# Side-chain swaps in a nanobody against a cupin type-2 domain-containing protein

Target, a cupin type-2 domain-containing protein: MVKNLFSAIPAKLEQEAFNSLLEHNAVKIERIVSEGHTSPESGWYDQDLHEWVLIIQGEGHLEFEDGRIEKMKAGDHLNIPARVKHKVCWTDPNQKTIWLAVFYQD

Starting nanobody, numbered sequentially along the chain: QVQLVETGGGLVQAGGSLRLSCATSGFPFIIKDMGWYRQAPGKERELVASIRPDGRTKYADSVKGRFTISRDNAKNTISLEMNSLKPDDTAVYYCNIIDDNYDPSENWGQGTQVTVSS

Here is the predicted structure of the unmutated complex.
Amino acid sequence: MVKNLFSAIPAKLEQEAFNSLLEHNAVKIERIVSEGHTSPESGWYDQDLHEWVLIIQGEGHLEFEDGRIEKMKAGDHLNIPARVKHKVCWTDPNQKTIWLAVFYQD
Amino acid sequence: QVQLVETGGGLVQAGGSLRLSCATSGFPFIIKDMGWYRQAPGKERELVASIRPDGRTKYADSVKGRFTISRDNAKNTISLEMNSLKPDDTAVYYCNIIDDNYDPSENWGQGTQVTVSS
């Protein structure tokens, strides 16, 4: 059945919305929707999976443990290797930002 | 086949601590959201804590600050460290996969009984 990334997004988001789009043994594809949400102040995402992330719409900024900031807007994509610590330090509060994340193993 | 095996329950006095463990097999653990649920007699199962592949956690208000969920992807396990236990925490505790729509999967283990005496 054909599905659409822009559908079924709650009008009000208390926190980021996460929806699994595809799961197999070595890969997960997930839609993430943000609207001014950021990662918790204390802590980093530190995962055993590689993460390839694309912004479909909106804007978000990723911060890495070494202080690097990657500013991403619609059409931008980035691969984050496993165990590379990162967090979302800003998302546009004036629109829904739609991320497509692909988590995968070697 | 999906298997979920809960251990670590027991009888403990109020204010005590327990650590539950969930051994899993039969699914790609590393990509799954996982959670701990509990069911007290005559009540519905309720989500106690959840953990994502990225390590992000959530807790029921009734256990915030007292319980800690963790995962070990090398061992395909999740754990629940329970501190400052109260009689109201008495329940059978279950681990499960959290599926799309944030619902538990239909695969349930036998659970592990936690009994907190006053």
């Amino acid at each position: 059945m054909v599905k659409n990334l822009f559908s079924a997004i709650p009008a009000k988001l208390e926190q980021e919305a996460f929806n699994s789009l595809l799961e197999h043994n070595a890969v997960k594809i997930e839609r993430i929707v943000s609207e001014g949400h950021t990662s918790p102040e204390s802590g980093w995402y530190d995962q055993d999976l590689h993460e390839w992330v694309l912004i479909i719409q909106g804007e978000g900024h990723l911060e890495f443990e070494d202080g690097r900031i990657e500013k991403m807007k619609a059409g931008d994509h980035l691969n984050i290797p496993a165990r590379v610590k990162h967090k979302v330090c800003w998302t546009d509060p004036n629109q829904k930002t739609i991320w497509l994340a692909v988590f995968y193993q070697d | 086949q999906v298997q979920l095996v809960e251990t670590g329950g027991g009888l403990v006095q109020a204010g005590g601590s327990l650590r539950l463990s969930c051994a899993t097999s039969g699914f790609p653990f590393i990509i799954k959201d996982m959670g701990w649920y509990r069911q007290a007699p005559g009540k519905e199962r309720e989500l106690v804590a959840s953990i994502r592949p990225d390590g992000r956690t959530k807790y029921a208000d009734s256990v915030k600050g007292r319980f800690t969920i963790s995962r070990d992807n090398a061992k395909n396990t999740i754990s629940l460290e329970m501190n400052s236990l109260k009689p109201d925490d008495t329940a059978v505790y279950y681990c499960n996969i959290i599926d799309d729509n944030y619902d538990p999967s239909e695969n349930w283990g036998q659970g592990t009984q936690v009994t907190v005496s006053s």

All structures and effects on binding described here were computed rather than measured.

## Variant 1: D54E/Y102N

The binder's Asp54 (CDR2) was lengthened to glutamate, and its Tyr102 (CDR3) shortened to asparagine. Neither had known contacts, since the starting design could not be placed reliably on the target. Incorporating D54E/Y102N was predicted to reduce affinity. The variant also lacked a reliable placement and was dropped.

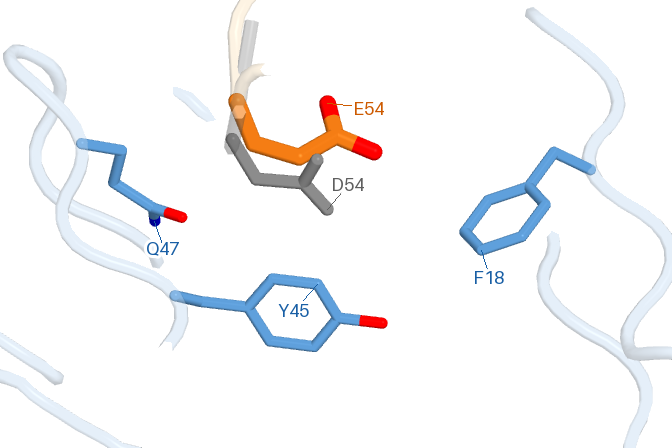
D54E near target Phe18, Tyr45 and Gln47, with the old side chain gray, the new one orange and the target's residues blue. In every panel, a dashed line is a polar contact in that particular model; only those that persist from model to model count as bonds in the text.

## Variant 2: R56F

Phenylalanine replaced the binder's Arg56 (CDR2), whose partners were unknown. After R56F, the binder was predicted to bind more loosely. No dependable complex emerged to explain the cost of trading a charge for a ring.

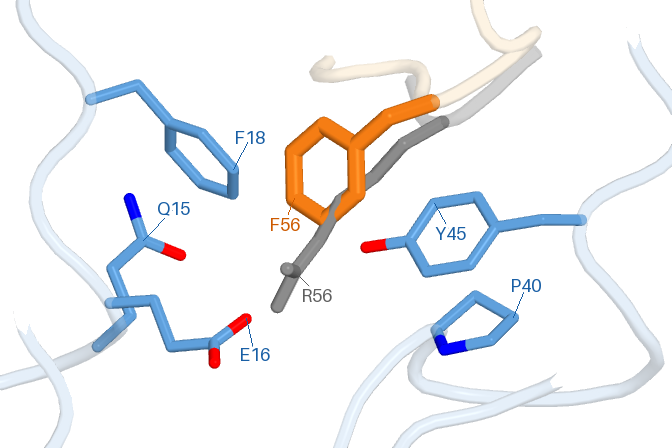
R56F near target Glu16, Phe18 and Tyr45.

## Variant 3: I30Y

The binder's Ile30 (CDR1), also without established contacts, became a larger, aromatic tyrosine. This swap hurt predicted binding, and the binder's position remained uncertain.

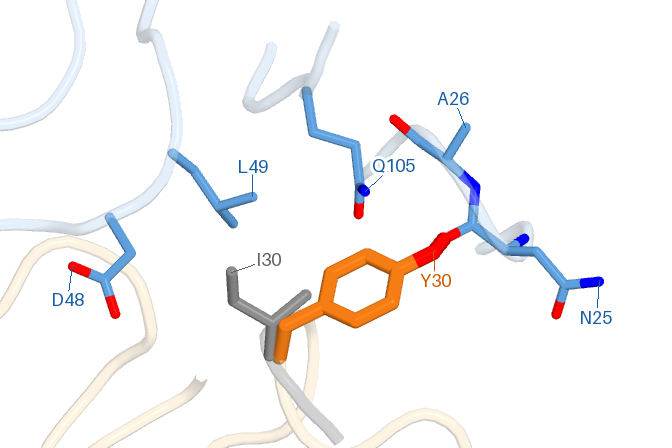
I30Y near target Asn25, Leu49 and Gln105.

## Variant 4: R52K

Lysine replaced the binder's Arg52 (CDR2), which had no assigned partner. With R52K made, the binder was expected to bind worse. Lysine keeps the charge but lacks arginine's flat, multiply hydrogen-bonding tip, although no trustworthy structure showed whether that mattered.

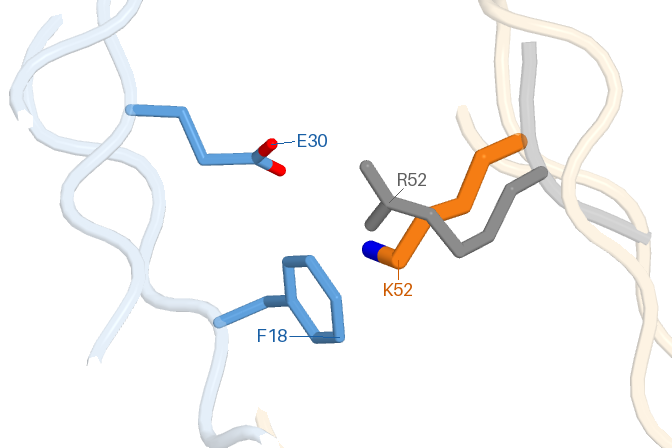
R52K near target Phe18 and Glu30.

## Variant 5: R52Y/D54L

Two charged CDR2 residues of the binder, both with unknown contacts, gave way to tyrosine and leucine. The binder carrying R52Y/D54L underperformed the starting design in predicted binding. Its placement stayed unresolved, and the two effects could not be separated.

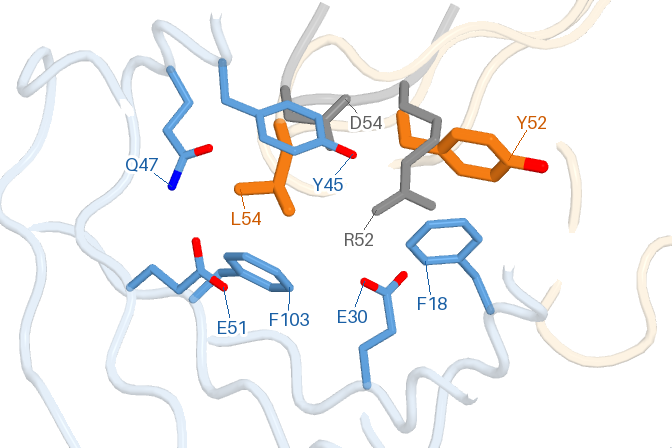
R52Y/D54L near target Phe18, Glu30, Tyr45 and Phe103.

## Variant 6: Y102P

The binder's Tyr102, still without known partners, became proline, which restricts the backbone. Incorporating Y102P lowered computed affinity. No reliable contacts were available to say why.

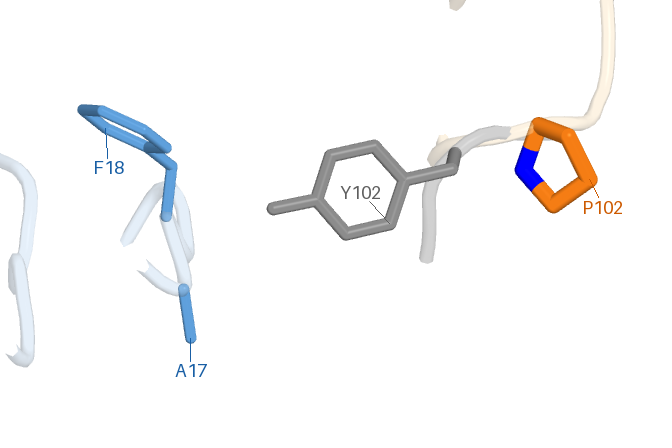
Y102P near target Ala17 and Phe18.

## Variant 7: I30K/I31Y

Adjacent isoleucines in the binder's CDR1, neither with defined contacts, became lysine and tyrosine. After I30K/I31Y, predicted binding was weaker, and the complex remained ill defined.

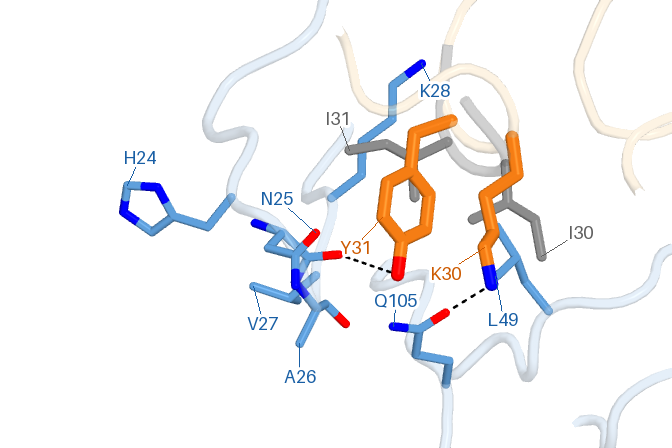
I30K/I31Y near target Ala26, Lys28 and Leu49.

## Variant 8: K58N

Neutral asparagine replaced the binder's Lys58 (CDR2), whose contacts were unknown. This swap left predicted binding essentially unchanged. It produced no convincing placement, and the starting design remained the best design so far.

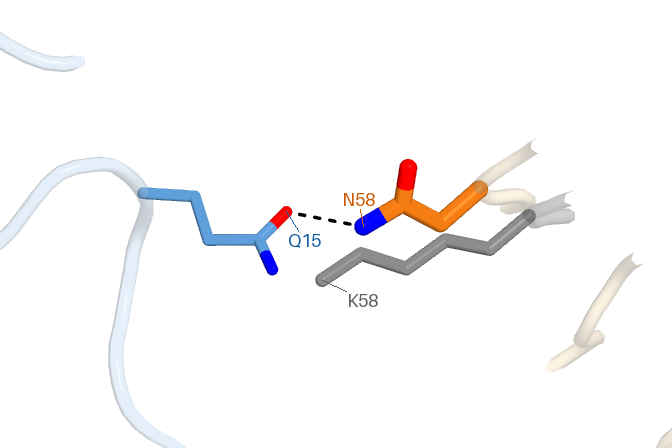
K58N near target Gln15.

## Variant 9: D33K/R56F

A charge reversal at the binder's Asp33 (CDR1) accompanied R56F, with neither original residue reliably located against the target. With both swaps made, the binder was predicted to bind worse, again without a dependable complex. R56F had been unfavorable alone, so little could be concluded about lysine.

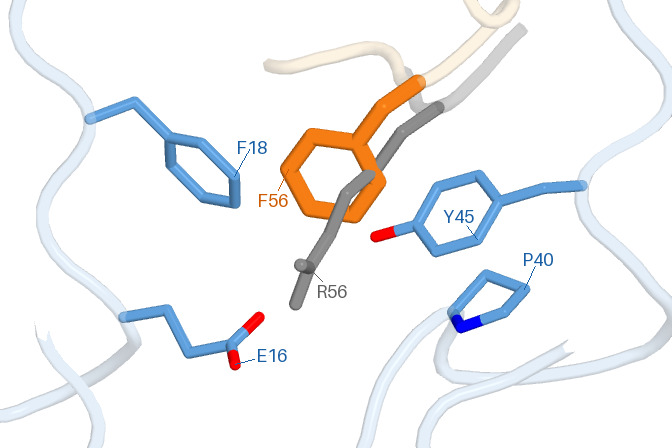
R56F near target Glu16, Phe18 and Tyr45.

## Variant 10: I31M/D54V

The binder's Ile31 became methionine and its Asp54 became valine; neither had established contacts. The binder carrying I31M/D54V outperformed the starting design in predicted binding and became the best design so far.

A credible complex now appeared. Binder Met31 lay against target Glu23, Ala26, Val27, Lys28 and Leu49, with its backbone hydrogen-bonded to Lys28. Binder Val54 rested on target Tyr45, Gln47 and Phe103. Flexible methionine may have fitted where branched isoleucine could not, and valine plausibly suited the aromatic patch, but neither swap was tested alone.

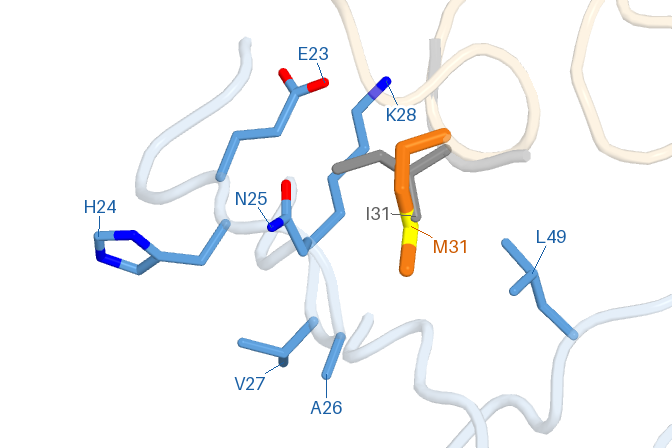
I31M near target Glu23, Ala26, Val27, Lys28 and Leu49.

## Variant 11: N101I

Isoleucine replaced the binder's Asn101 (CDR3), which had hydrogen-bonded to the backbone of target Phe18 through both its own backbone and its side chain. Incorporating N101I was predicted to weaken binding. The placement became unreliable, perhaps because a hydrocarbon side chain could not supply the amide's hydrogen bond to this strand.

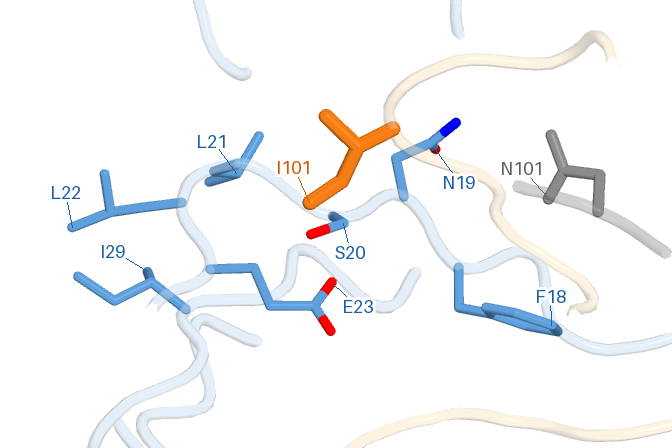
N101I, laid onto the earlier design's pose, near target Phe18, Asn19 and Ser20.

## Variant 12: V54D/Y102G

The binder's Val54, which touched target Tyr45, Gln47 and Phe103, reverted to aspartate. Its Tyr102, which touched target Gln15 and Phe18, became glycine. After V54D/Y102G, the binder was expected to bind about as before, and the pair was not kept.

Asp54 retained only the Gln47 contact, and Gly102 made no lasting one. Elsewhere, binder Lys58 lost its hydrogen bond to target Gln15, binder Asn73 met target Asp48, and binder Asp33 no longer sat near the like charge of target Glu30. Gains may have offset losses, but the complex evidently did not require Val54 or Tyr102.

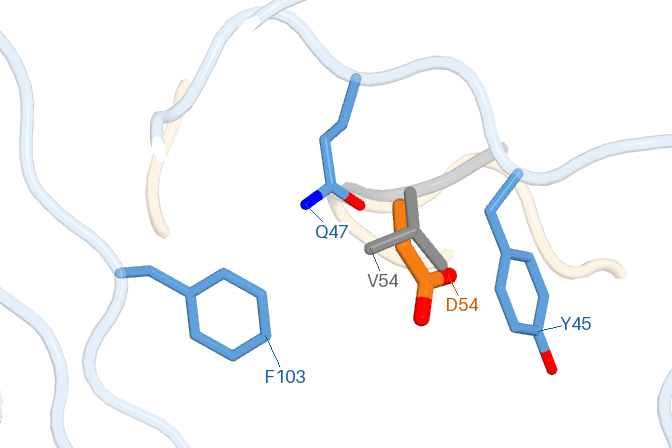
V54D near target Tyr45, Gln47 and Phe103.

## Variant 13: R52P/Y102F

Proline replaced the binder's Arg52, which lay on target Phe18 and formed a salt bridge with Glu30, near the like charge of Lys28. Binder Tyr102, against target Gln15 and Phe18, became phenylalanine. These swaps severely hurt predicted binding, and the placement became uncertain. Since position 102 had tolerated glycine in variant 12, suspicion fell on the lost salt bridge and proline's backbone constraint, though neither was isolated.

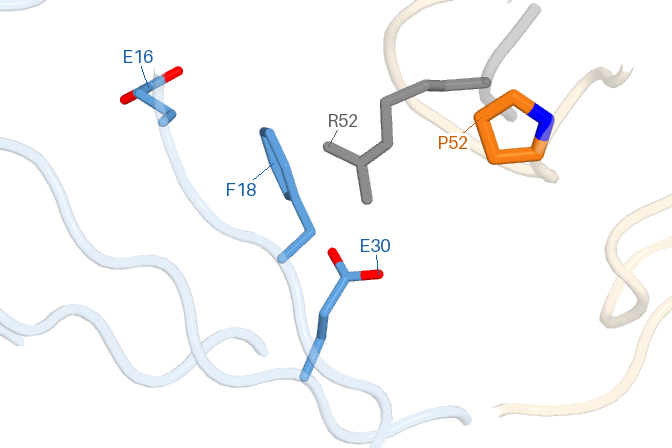
R52P near target Glu16, Phe18 and Glu30.

## Variant 14: V54Y

Tyrosine replaced the binder's Val54 beside target Tyr45, Gln47 and Phe103. With V54Y made, the binder was expected to bind worse. No reliable complex remained. Valine and aspartate had both been accommodated here, so the ring was perhaps too large.

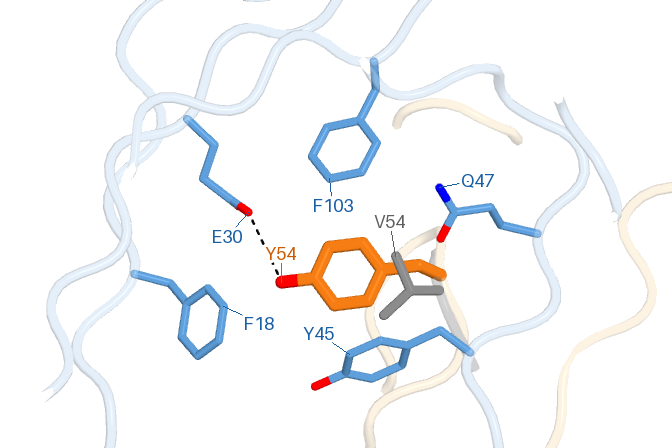
V54Y near target Tyr45, Gln47 and Phe103.

## Variant 15: M31I/K58R

The binder's Met31, nestled among target Glu23, Ala26, Val27, Lys28 and Leu49, reverted to isoleucine. Its Lys58, which touched and hydrogen-bonded to target Gln15, became arginine. The binder carrying M31I/K58R fell short of the best design so far in predicted binding. Its placement was uncertain despite Val54. Together with variant 12, this suggested that methionine mattered more than valine in variant 10, although K58R may have contributed to the decline.

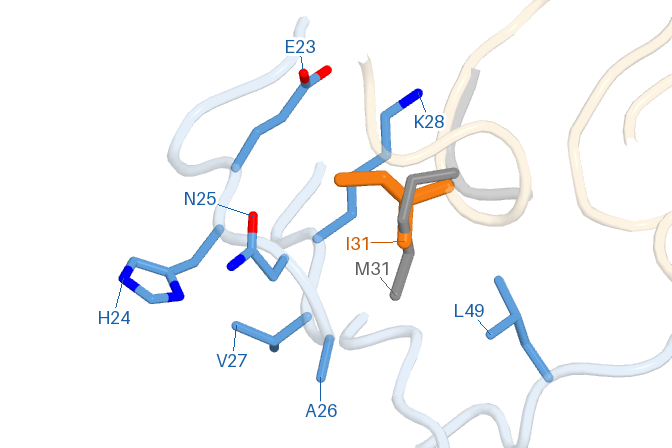
M31I near target Ala26, Val27, Lys28 and Leu49.

## Variant 16: D33N

Asparagine replaced the binder's Asp33, which touched target Phe18 and formed a salt bridge with Lys28 but also lay near negatively charged Glu30. Incorporating D33N boosted predicted affinity, and the swap joined I31M/D54V in the best design so far.

Asn33 hydrogen-bonded to target Lys28. Binder Met31 additionally reached target Asn25, and binder Asp100 gained a hydrogen bond to target Ser20, while binder Lys58 lost its bond to target Gln15. The neutral amide probably relieved repulsion from Glu30, which may have been worth more than the salt bridge.

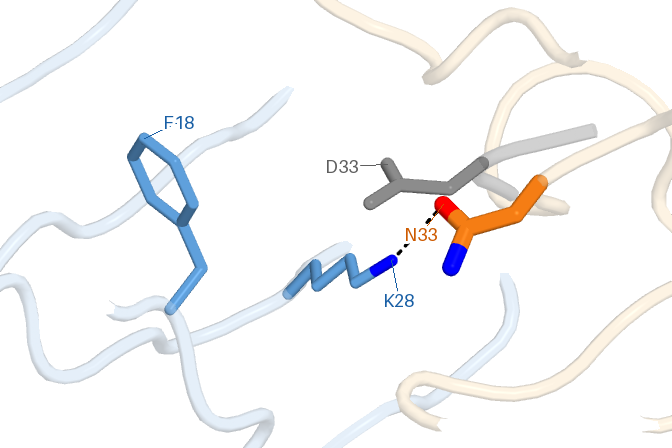
D33N near target Phe18 and Lys28.

## Variant 17: P53W

The binder's Pro53 (CDR2), which only grazed target Lys28, Gln47 and Leu49, became tryptophan. After P53W, the binder was predicted to bind much more loosely. It could no longer be placed reliably, possibly because the double ring exceeded the available space.

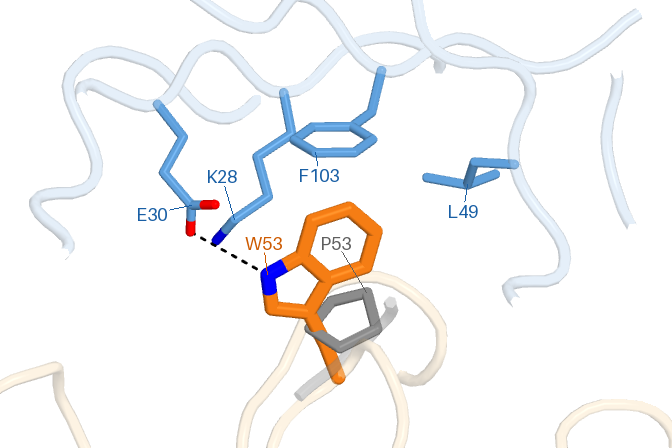
P53W near target Lys28, Leu49 and Phe103.

## Variant 18: D100T

Threonine replaced the binder's Asp100 (CDR3), which lay against target Asn19 and Ser20 and hydrogen-bonded to Ser20's backbone and side chain. This swap sharply hurt predicted binding. Thr100 still touched Ser20 but made neither bond, and binder Met31 lost contact with target Glu23. Threonine's hydroxyl apparently could not match the reach and geometry of the carboxylate.

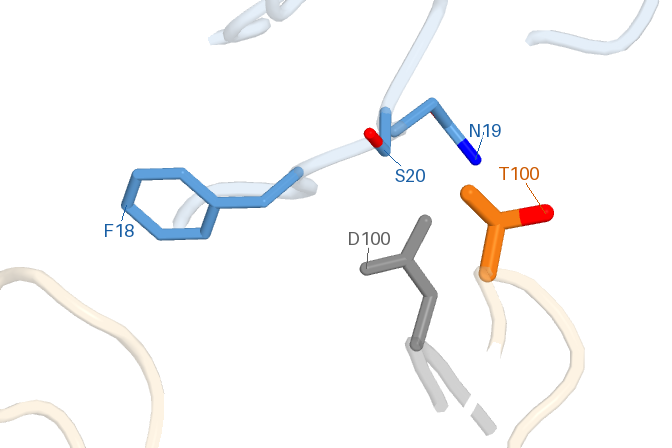
D100T near target Phe18, Asn19 and Ser20.

## Variant 19: P53H

Histidine replaced the binder's Pro53, with its glancing contacts to target Lys28, Gln47 and Leu49. With P53H made, the binder was predicted to bind far better, and the swap was kept.

His53 settled against target Lys28 and Phe103. Its single ring plausibly filled space that proline left open and tryptophan overfilled. Binder Arg52 also no longer lay near the like charge of target Lys28. The gain came even though binder Asn33 lost its bond to that lysine, binder Met31 left target Asn25, and binder Asp100 approached the like charge of target Glu30.

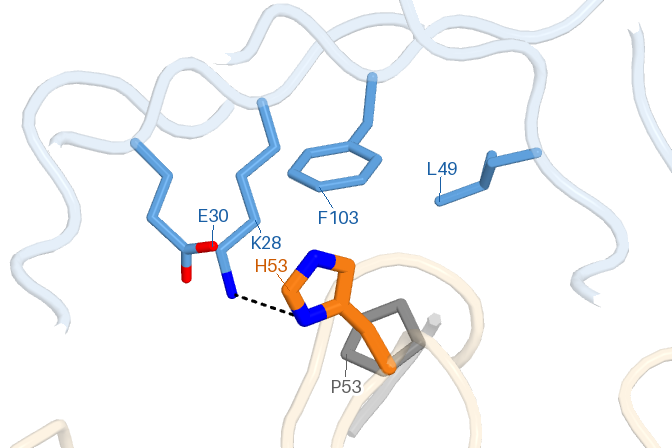
P53H near target Lys28, Glu30, Leu49 and Phe103.

## What the target wants from a binder

The best design overall carried I31M/D33N/P53H/D54V. It had a confidently modelled interface and far better predicted binding than the starting design.

Final nanobody: QVQLVETGGGLVQAGGSLRLSCATSGFPFIMKNMGWYRQAPGKERELVASIRHVGRTKYADSVKGRFTISRDNAKNTISLEMNSLKPDDTAVYYCNIIDDNYDPSENWGQGTQVTVSS

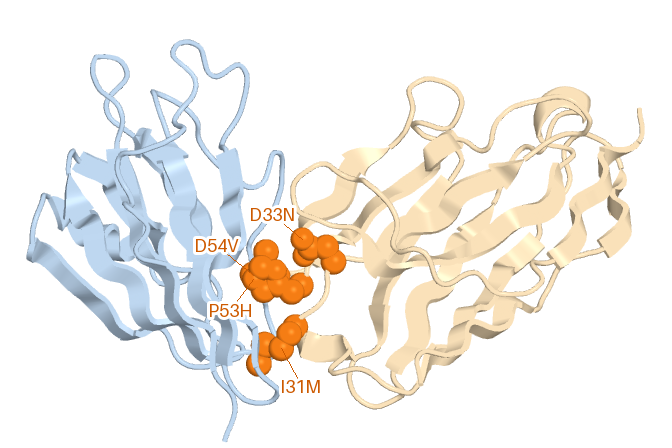
The whole final complex, with the target pale blue, the binder pale orange and side chains differing from the start as orange spheres.

The predictions favored nonpolar packing sized to the surface. At binder position 31, flexible methionine covered target Ala26, Val27, Lys28, Leu49 and Gln105 and made a backbone hydrogen bond to Lys28. Position 53 favored histidine's modest ring against target Lys28 and Phe103. Position 54 suited a small side chain, with valine touching target Tyr45, Gln47 and Phe103, although aspartate was tolerated in one combination.

Among polar residues, the predictions favored binder Arg52 paired with target Glu30, binder Asp100 hydrogen-bonded to target Ser20, and a neutral amide at binder position 33. Binder Asn101 was preferred to isoleucine, though its bonds to target Phe18 were not evident in the final model. Salt bridges from binder Lys32 to target Glu23 and from binder Arg56 to target Glu16 also supported the modelled interface.

The predictions argued against bulky rings at binder positions 30, 53 and 54, a negative charge at 33, and the tested replacements for Arg52, Arg56 and Asp100.